# Mutating a minibinder against a DUF3168 domain-containing protein

The target was a DUF3168 domain-containing protein, or possibly one domain of it: MDVIGLAAEALKPISDEGTIVQQGWYDESLKRLHVTLWKLRDTEDAHSDDECEIEAASIQVNIWSRSDQQTLVKRIKRLMKKNGFLFQEGNDQTETDTGIFINAMRFLILKEAEETEE

The starting binder was a helical minibinder of 94 residues: GEEEEEKELEKEVNKSSPKRIALKLAAMYVTLKLFFEDKKEMERFYSSLKKAAKKSKRVRIALFRALKRYRESDDDDKEFLKALKKLQKEVAKN

Modelled complex:
């Protein structure tokens, strides 16, 4: 499962409008608001009973900016949910050393373990 | 309308394999974590939901509807919460 590719496609509307959306983490060279996509290694099974094999992949979506970006947060959540992602949690932070504000969002996507045409 | 949506949901449920139903149940489990304060009550409801979904097409339709409302929610969860309450009522009948 290409979770980064799926997330990038889900967020295409904001990238089409000029918001930088890229794989990775904070990019100091950009010096402007940008959105990053980072695959998490947490593979915890999403259900307690194993009646069938379900693949799970988690992704963190961060907005890096100078201030709280709640309008963009809501839009990212909507776009991700419409494209099959399940919102897990959000965490807003300020990096002490840089003064950069982070809106962090974590999403999960589930797929059958069988070969499935998309 | 609501009648058209119900017919589409029923068609989707009728076409769904046991694996597809299990996927929908897993998605609901993950979603329920966001809306239940008491983890033990959430687990008890989820256990009942799994059993009821095997027996009842009405429960499966309510499950699919609640997940659809979750995916369509924009600013708040009112429509999802309404659909979740209906799902809870259907589960309780089983």
């Amino acid at each position: 499962m290409d979770v980064i590719g799926l997330a990038a496609e889900a967020l295409k509307p904001i990238s089409d409008e000029g918001t930088i959306v890229q794989q990775g983490w904070y990019d100091e060279s950009l010096k402007r608001l940008h959105v990053t996509l980072w695959k998490l290694r947490d593979t915890e099974d999403a259900h307690s009973d194993d009646e069938c094999e379900i693949e799970a992949a988690s992704i963190q979506v961060n907005i890096w900016s100078r201030s709280d970006q709640q309008t963009l947060v809501k839009r990212i959540k909507r776009l991700m949910k419409k494209n099959g992602f399940l919102f897990q949690e959000g965490n807003d932070q300020t990096e002490t050393d840089t003064g950069i504000f982070i809106n962090a969002m974590r999403f999960l996507i589930l797929k059958e373990a069988e070969e499935t045409e998309e | 309308g609501e009648e058209e949506e119900e017919k589409e949901l029923e068609k989707e449920v009728n076409k769904s394999s046991p694996k597809r139903i299990a996927l929908k149940l897993a998605a609901m489990y993950v979603t329920l974590k966001l809306f239940f304060e008491d983890k033990k009550e959430m687990e008890r409801f989820y256990s009942s939901l799994k059993k009821a979904a095997k027996k009842s097409k009405r429960v499966r339709i309510a499950l699919f509807r609640a997940l659809k409302r979750y995916r369509e929610s924009d600013d708040d969860d009112k429509e999802f919460l309404k659909a979740l309450k209906k799902l809870q009522k259907e589960v309780a009948k089983n």

Every structure here came from a model, and every effect on binding was predicted from those modelled interfaces, not measured.

## The site

The target offered a strand surface bearing Ile54, Leu86, Phe87, Gln88, Leu108, Leu110, Lys111 and Glu112. Nearby were loop residues, including His47, Glu51 and Cys52, and a basic helical face made of Lys74, Arg78, Lys81 and Lys82.

The starting binder laid its second helix across the strands, using Arg20, Leu23, Val30 and Leu34. Tyr70 in its fourth helix, with Ser73 and Asp74 in the following loop, reached toward the target's basic helix. Each mutant was built from, and compared with, the best design so far, called the incumbent.

## Ala26Val/Ala62Leu

Binder Ala26, in the second helix, grazed target Ile54 and Leu110, while Ala62, in the fourth, had no lasting target contact. Predicted binding was essentially unchanged, and the starting design remained the incumbent.

Val26 rested against target Ala46, Ser48 and Leu110, and Leu62 stayed out of the interface. However, binder Leu23, Leu34 and Tyr70 each lost a contact, so the added bulk may simply have traded one bit of packing for another.

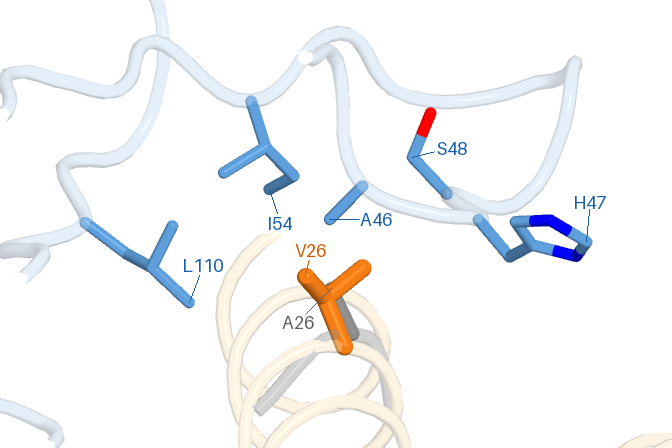
Ala26Val near target Ala46, Ser48, Ile54 and Leu110, with the old side chain gray, the new one orange and target residues blue. These views use one predicted model apiece and draw its polar contacts as dashes; the text follows the consensus of the predictions, so the two can differ.

## Lys19Arg

Near the beginning of the binder's second helix, Lys19 brushed target Glu112. Arginine made no appreciable difference to predicted binding and was not kept.

Arg19 lay against target Glu53 and Glu112, formed a salt bridge with Glu53 and hydrogen-bonded to the Ala113 backbone. Such exposed polar contacts compete with water, which may explain their lack of effect.

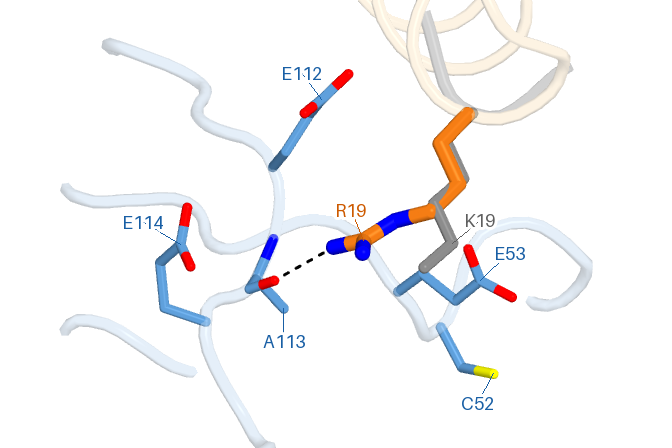
Lys19Arg beside target Glu53, Glu112 and Ala113.

## Leu34Tyr

Binder Leu34 sat against target Phe87 and Gln88. The tyrosine mutant was predicted to bind about as tightly, so the incumbent stayed.

Tyr34 kept the contact with target Phe87 but not Gln88. This position apparently had room for a ring without profiting from one.

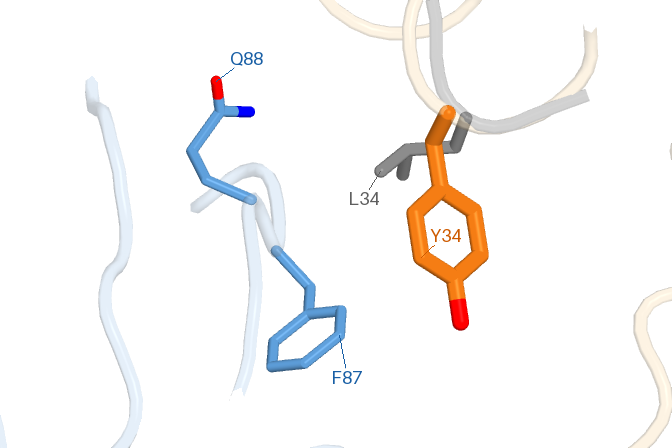
Leu34Tyr with target Phe87 and Gln88.

## Leu23Met/Ala27Leu

Binder Leu23 nestled against target Ile54, Leu110 and Lys111. One helical turn along, Ala27 only just reached target Leu86 and Leu110. Predicted binding was reduced, and the pair was discarded.

The mutant could not be placed reliably on the target. Both new residues were hydrophobic, so shape was a likelier problem than polarity, but neither mutation could be blamed individually.

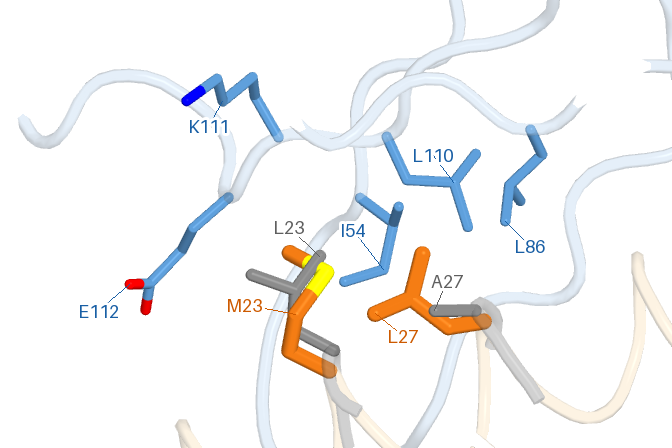
Leu23Met/Ala27Leu with target Ile54, Leu86, Leu110 and Lys111.

## Ser73Leu/Asp74Trp

In the binder's loop, Ser73 hydrogen-bonded to target Lys81, and Asp74 lay against target Arg78. This mutant was predicted to bind far more weakly and was dropped.

No dependable binding arrangement emerged. Two small polar residues had become bulky hydrophobic ones, plausibly a poor match for a charged, water-exposed helix.

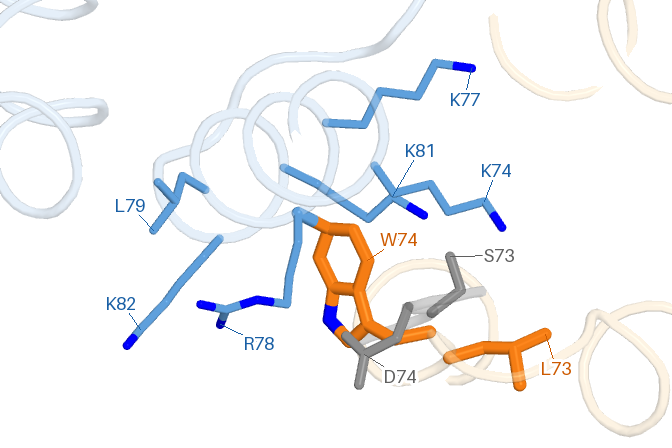
Ser73Leu/Asp74Trp near target Arg78 and Lys81.

## Tyr70Ser

Binder Tyr70 leaned on target Lys81 and Leu86 and hydrogen-bonded to the backbone of Phe87. With serine, predicted binding was reduced, so tyrosine stayed.

The mutant's position on the target was uncertain. Serine retains a hydroxyl, but it is probably too short to reach the same backbone group, and it has no ring to cover the neighboring side chains.

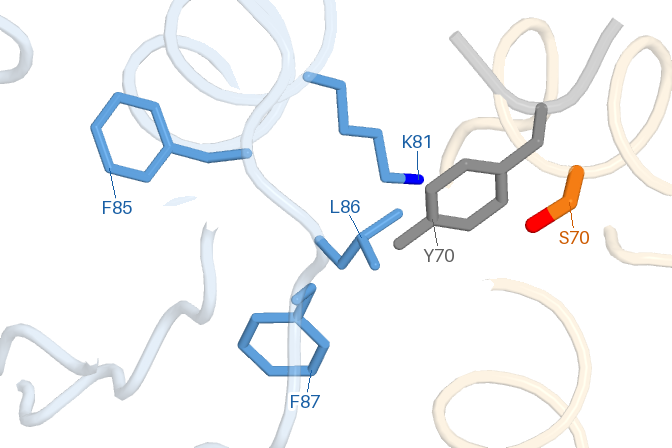
Tyr70Ser with target Lys81, Leu86 and Phe87.

## Ala27Lys

This time binder Ala27, with its slight contact to target Leu86 and Leu110, was changed alone. Predicted binding was greatly improved, and the mutant became the incumbent.

Lys27 packed against both target leucines. Elsewhere, binder Ala22 met target Glu51, and binder Asp77 formed a salt bridge with target Lys81. Lysine is more than a charge: its four methylene groups can cover a hydrophobic surface while its amino group stays in water. That stem probably filled space that alanine had left empty.

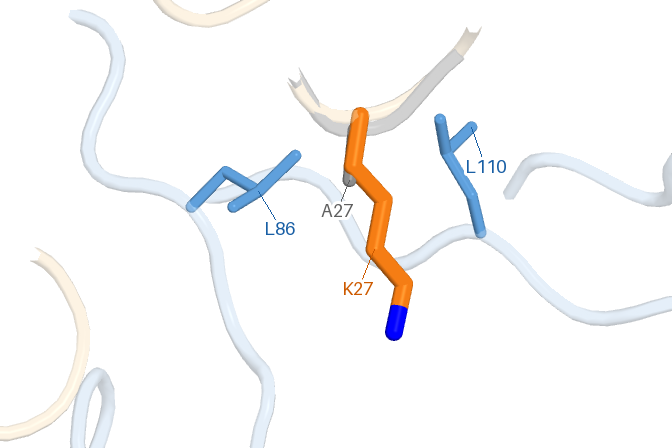
Ala27Lys over target Leu86 and Leu110.

## Lys27Ala/Asn94Gln

Binder Lys27 now covered target Leu86 and Leu110, whereas the terminal Asn94 had no regular partner on the target. The double mutant was predicted to bind much more weakly, and Lys27 was retained.

Ala27 again hardly reached the leucines, Gln94 made no steady contact, and binder Ala22, Leu23 and Asp75 lost contacts. Since this largely undid the preceding mutation, the shortened side chain at 27 was the likely cause.

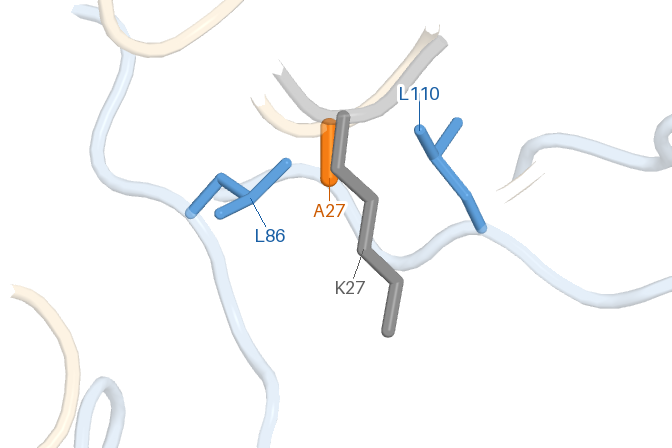
Lys27Ala over target Leu86 and Leu110.

## Tyr70Asn/Arg71Pro

Binder Tyr70 engaged target Lys81, Leu86 and the Phe87 backbone, and its neighbor Arg71 skimmed target Lys81 and Lys82. Predicted binding was sharply reduced, leaving the incumbent in place.

The model gave no trustworthy docking. Asparagine lacks tyrosine's reach, and proline cannot donate the backbone hydrogen bond that a helix needs, so either could have contributed.

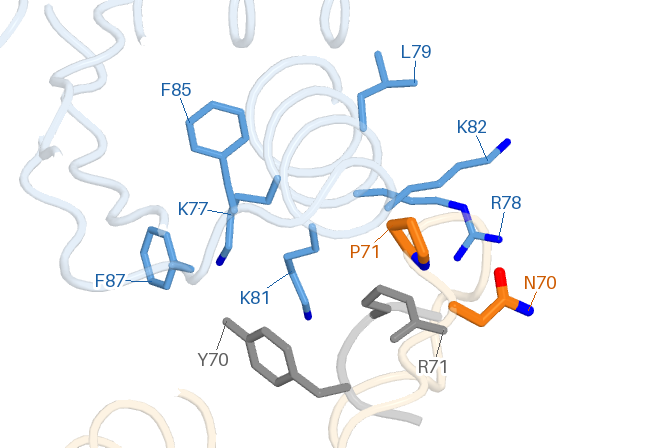
Tyr70Asn/Arg71Pro, overlaid on the earlier design's pose, near target Lys81, Lys82 and Phe87.

## Pro18Asn/Leu23Lys

Binder Pro18 touched target Glu51, and Leu23 sat among target Ile54, Leu110, Lys111 and Glu112. Much weaker binding was predicted, and neither mutation was kept.

The complex had no well-defined arrangement. Position 23 may have been too enclosed for a lysine's charge to escape into water, although losing the proline could also have mattered.

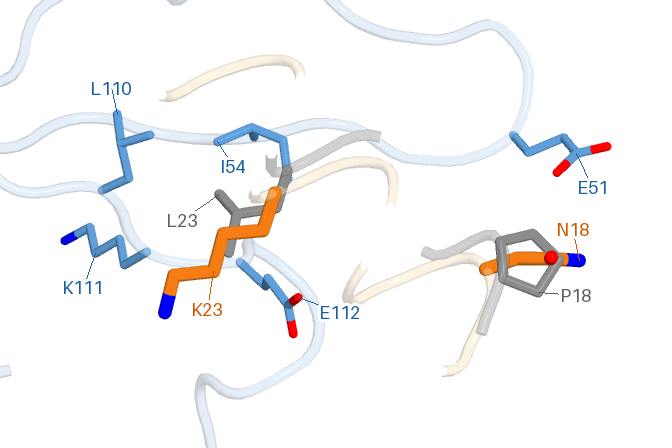
Pro18Asn/Leu23Lys with target Glu51, Ile54, Leu110, Lys111 and Glu112.

## Tyr70Leu/Glu72Tyr

Binder Tyr70 supplied its packing and its hydrogen bond to target Phe87, while Glu72 had no consistent target contact. The mutant was predicted to bind more weakly and was set aside.

Leu70 made only glancing contact with target Lys81 and Leu86, and the hydrogen bond was gone. Tyr72 lay on target Lys82, and binder Arg71 and Asp75 gained polar contacts, but Ala22 and Val30 lost packing. A hydrophobic residue at 70 and a ring nearby apparently could not replace the original tyrosine.

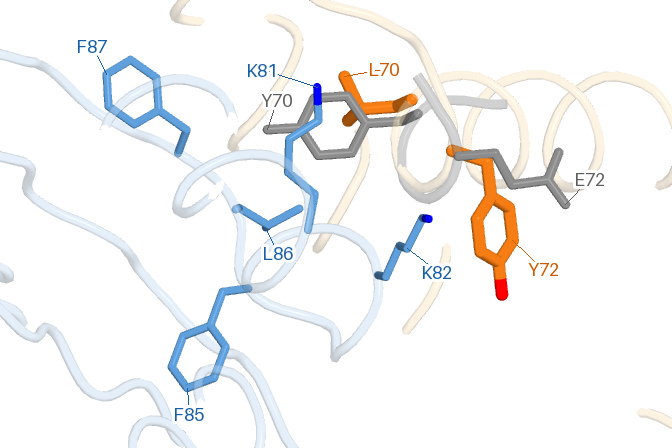
Tyr70Leu/Glu72Tyr with target Lys81, Lys82, Leu86 and Phe87.

## Tyr70Pro/Asp74Glu

Binder Tyr70 spanned target Lys81, Leu86 and Phe87, and binder Asp74 formed a salt bridge with target Arg78. Predicted binding was heavily reduced, so the incumbent stood.

The binder could not be positioned with confidence. Glutamate preserved the charge at 74, making proline the stronger suspect, since it removed the ring and probably distorted the helix.

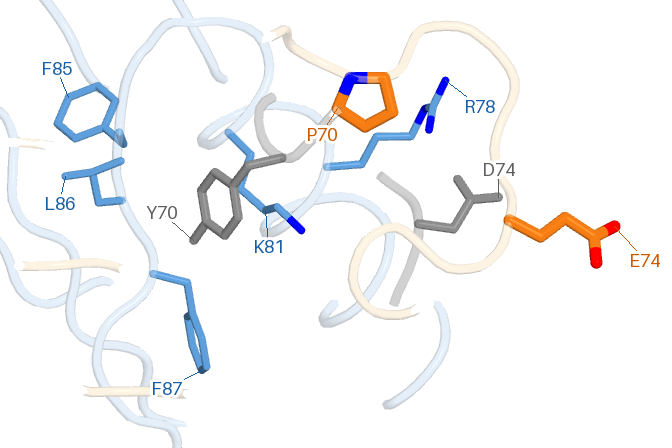
Tyr70Pro/Asp74Glu, superimposed on the earlier design's pose, near target Arg78, Lys81, Leu86 and Phe87.

## Lys27Pro/Asp75Leu

Binder Lys27 lay across target Leu86 and Leu110, and binder Asp75 made a salt bridge with target Lys74. The prediction was for far weaker binding, and the mutant was rejected.

The binder docked differently, with Pro27 against target Trp25 and Trp64, and Leu75 just reaching target Arg41. A proline in the main contact helix, together with a lost charge pair, probably undermined the original fit.

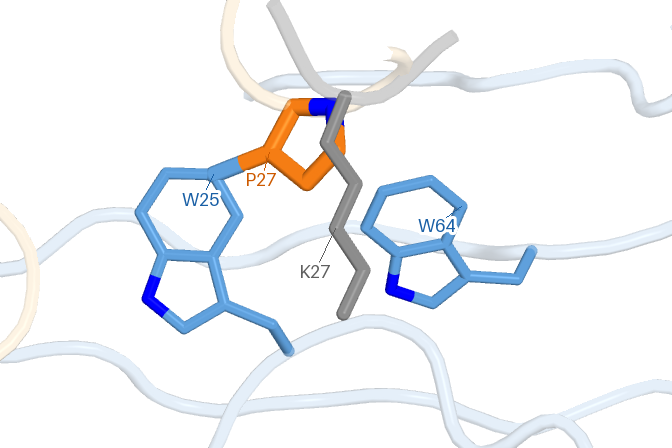
Lys27Pro near target Trp25 and Trp64, with the earlier binder laid onto the mutant's pose.

## Lys19Val/Arg71Glu

In the incumbent, binder Lys19 rested on target Cys52, and Arg71 lightly met target Lys81 and Lys82. Predicted binding was reduced, and both residues stayed as they were.

Val19 contacted target Glu53 and Glu112, while Glu71 merely grazed target Lys81. Binder Lys50 and Tyr70 gained polar contacts, but Ala22, Leu34 and Tyr70 lost packing. Removing a positive charge beside the target's glutamates may have hurt, though the two mutations were not separated.

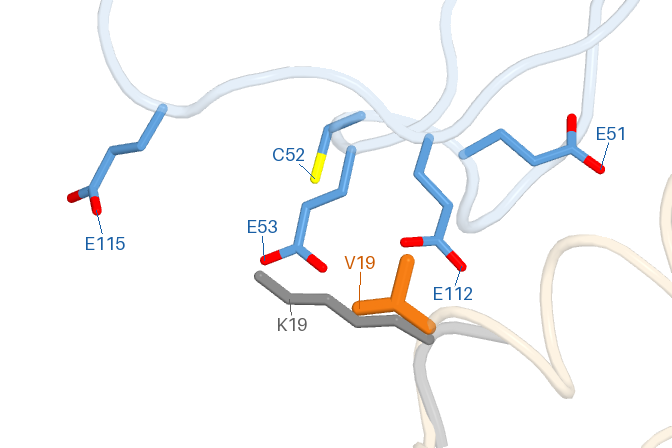
Lys19Val near target Cys52, Glu53 and Glu112.

## Ser73Gly

Binder Ser73 hydrogen-bonded to target Lys81. Glycine left predicted binding about the same and was not adopted.

Gly73 brushed target Arg78 and Lys81, and binder Arg71 settled against target Lys82. The serine's exposed hydrogen bond seemed dispensable.

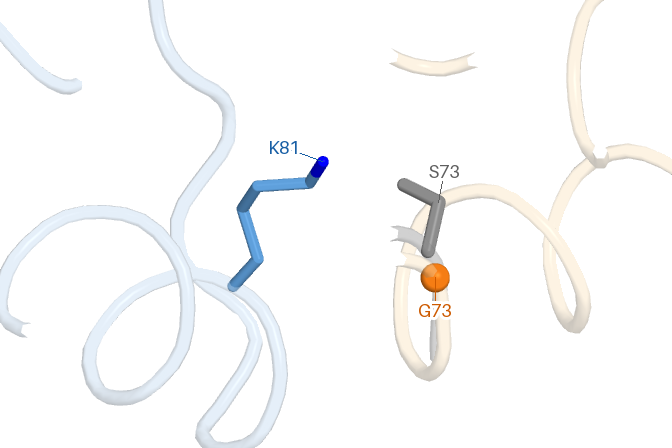
Ser73Gly beside target Lys81.

## Lys19Arg/Leu32Met

Binder Lys19 contacted target Cys52, whereas Leu32, also in the second helix, had no stable contact with the target. This mutant was predicted to bind more tightly and became the incumbent.

Arg19 kept the Cys52 contact and added a salt bridge to target Glu112, while Met32 remained outside the interface. The salt bridge is a tempting explanation, but Lys19Arg alone had made no difference in the starting design. The changed background or an indirect effect of Met32 could have mattered too.

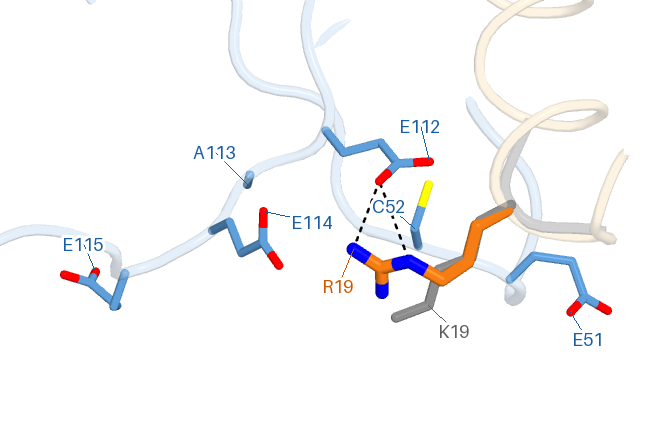
Lys19Arg near target Cys52 and Glu112.

## Arg20His/Leu81Lys

Binder Arg20 by now only grazed target Glu112, and binder Leu81, in the fifth helix, made no sustained target contact. Predicted binding was improved, and this mutant took over as the incumbent.

His20 formed a backbone hydrogen bond with target Glu112, as Arg20 had in the starting design, and the binder's new Lys81 stayed clear of the target. Binder Leu23 and Lys27 gained packing against target Glu112 and Leu110, respectively. The second helix may have seated better, but the contacts did not reveal which mutation was responsible.

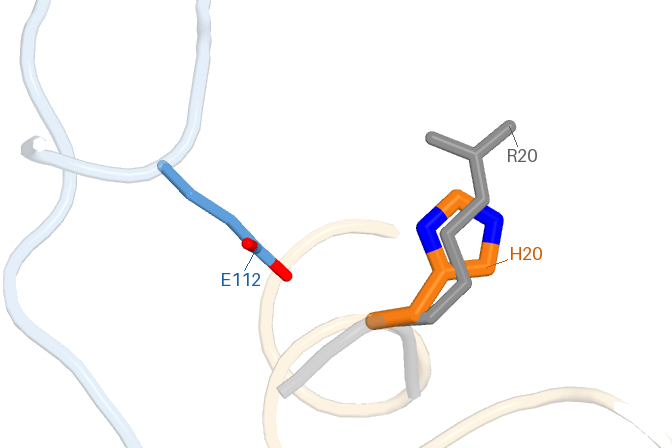
Arg20His beside target Glu112.

## Ala26Val/Tyr70Asp

Binder Ala26 lightly touched target His47, Ile54 and Leu110, and Tyr70 still engaged target Lys81, Leu86 and Phe87. The pair greatly reduced predicted binding and was not carried forward.

No reliable complex was obtained. Ala26Val had been tolerated in an earlier pair, which pointed toward Asp70. Despite the nearby target lysine, a short acidic side chain probably could not reproduce tyrosine's packing or hydrogen bond.

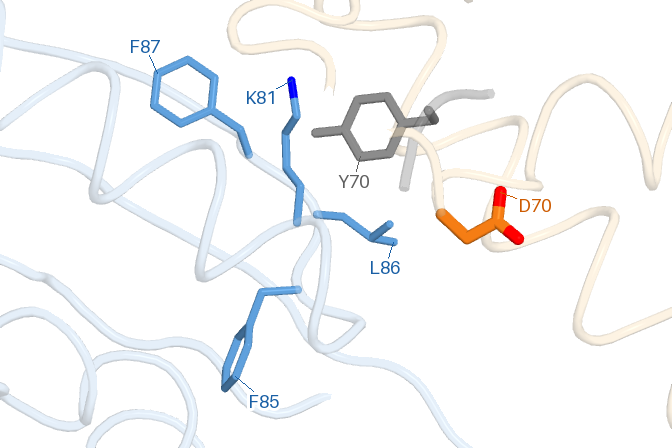
Tyr70Asp, laid onto the earlier design's pose, near target Lys81, Leu86 and Phe87.

## Lys27Met/Ser73Gly

Binder Lys27 covered target Leu86 and Leu110, while Ser73 now had only marginal contact with target Arg78 and Lys81. Predicted binding was effectively unchanged, and the incumbent was kept.

Met27 covered the same leucines, Gly73 remained peripheral, and binder Arg71 and Asp74 gained contacts with the target's helix. Because Ser73Gly alone had been neutral, this suggested that position 27 needed a long, flexible side chain more than a positive charge.

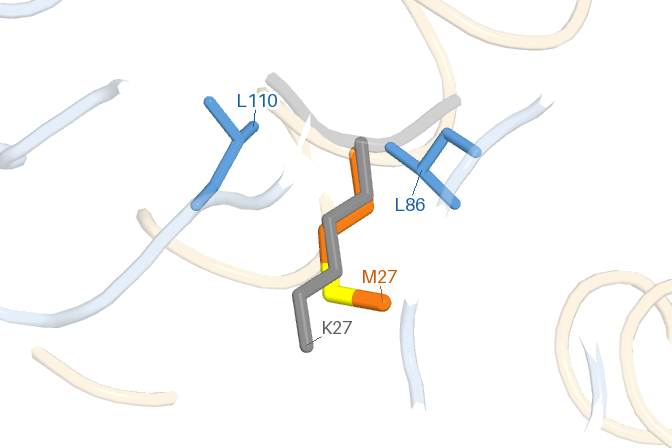
Lys27Met over target Leu86 and Leu110.

## The final design

The best design carried Lys19Arg/Arg20His/Ala27Lys/Leu32Met/Leu81Lys. It was predicted to bind far more tightly than the starting design, with a confidently modelled interface.

Its sequence was: GEEEEEKELEKEVNKSSPRHIALKLAKMYVTMKLFFEDKKEMERFYSSLKKAAKKSKRVRIALFRALKRYRESDDDDKEFKKALKKLQKEVAKN

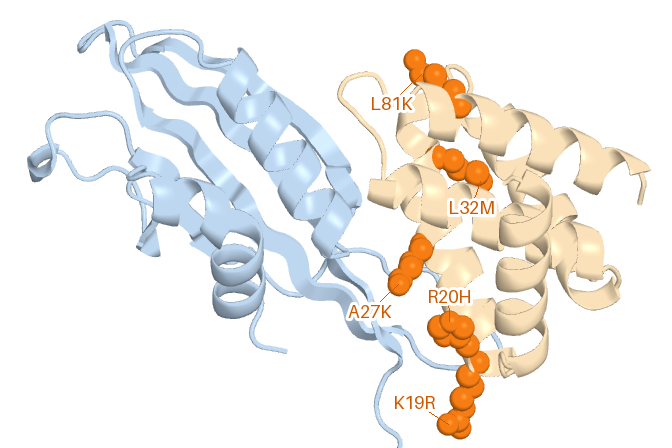
The whole final complex, with the target pale blue, the binder pale orange and side chains that differ from the start as orange spheres.

## What this target wants from a binder

The predictions favored a helix that covered the target's hydrophobic strand surface, with binder Leu23 on Ile54 and Leu110, Val30 on Leu86 and Leu108, and leucine or tyrosine at 34 on Phe87. The clearest gain came at binder position 27, where a long, unbranched side chain spanned target Leu86 and Leu110. Lysine or methionine served, while alanine fell short and leucine was tried only in an unfavorable pair.

They also favored Tyr70 on the binder, combining a ring against target Lys81 and Leu86 with a hydrogen bond to the Phe87 backbone. Every mutant that replaced it was predicted to bind more weakly, although only serine was tested alone.

At the edges, the favored design matched charges. Binder Asp74 and Asp75 paired with target Arg78, and Asp77 with target Lys81. Binder Arg19 and His20 sat by the acidic region around target Glu112, though the Arg19 salt bridge did not persist in the final model.

Mostly on the evidence of paired mutations, the predictions argued against prolines within the contact helices, a charge at binder position 23, and bulky hydrophobic residues in the loop facing the target's basic helix.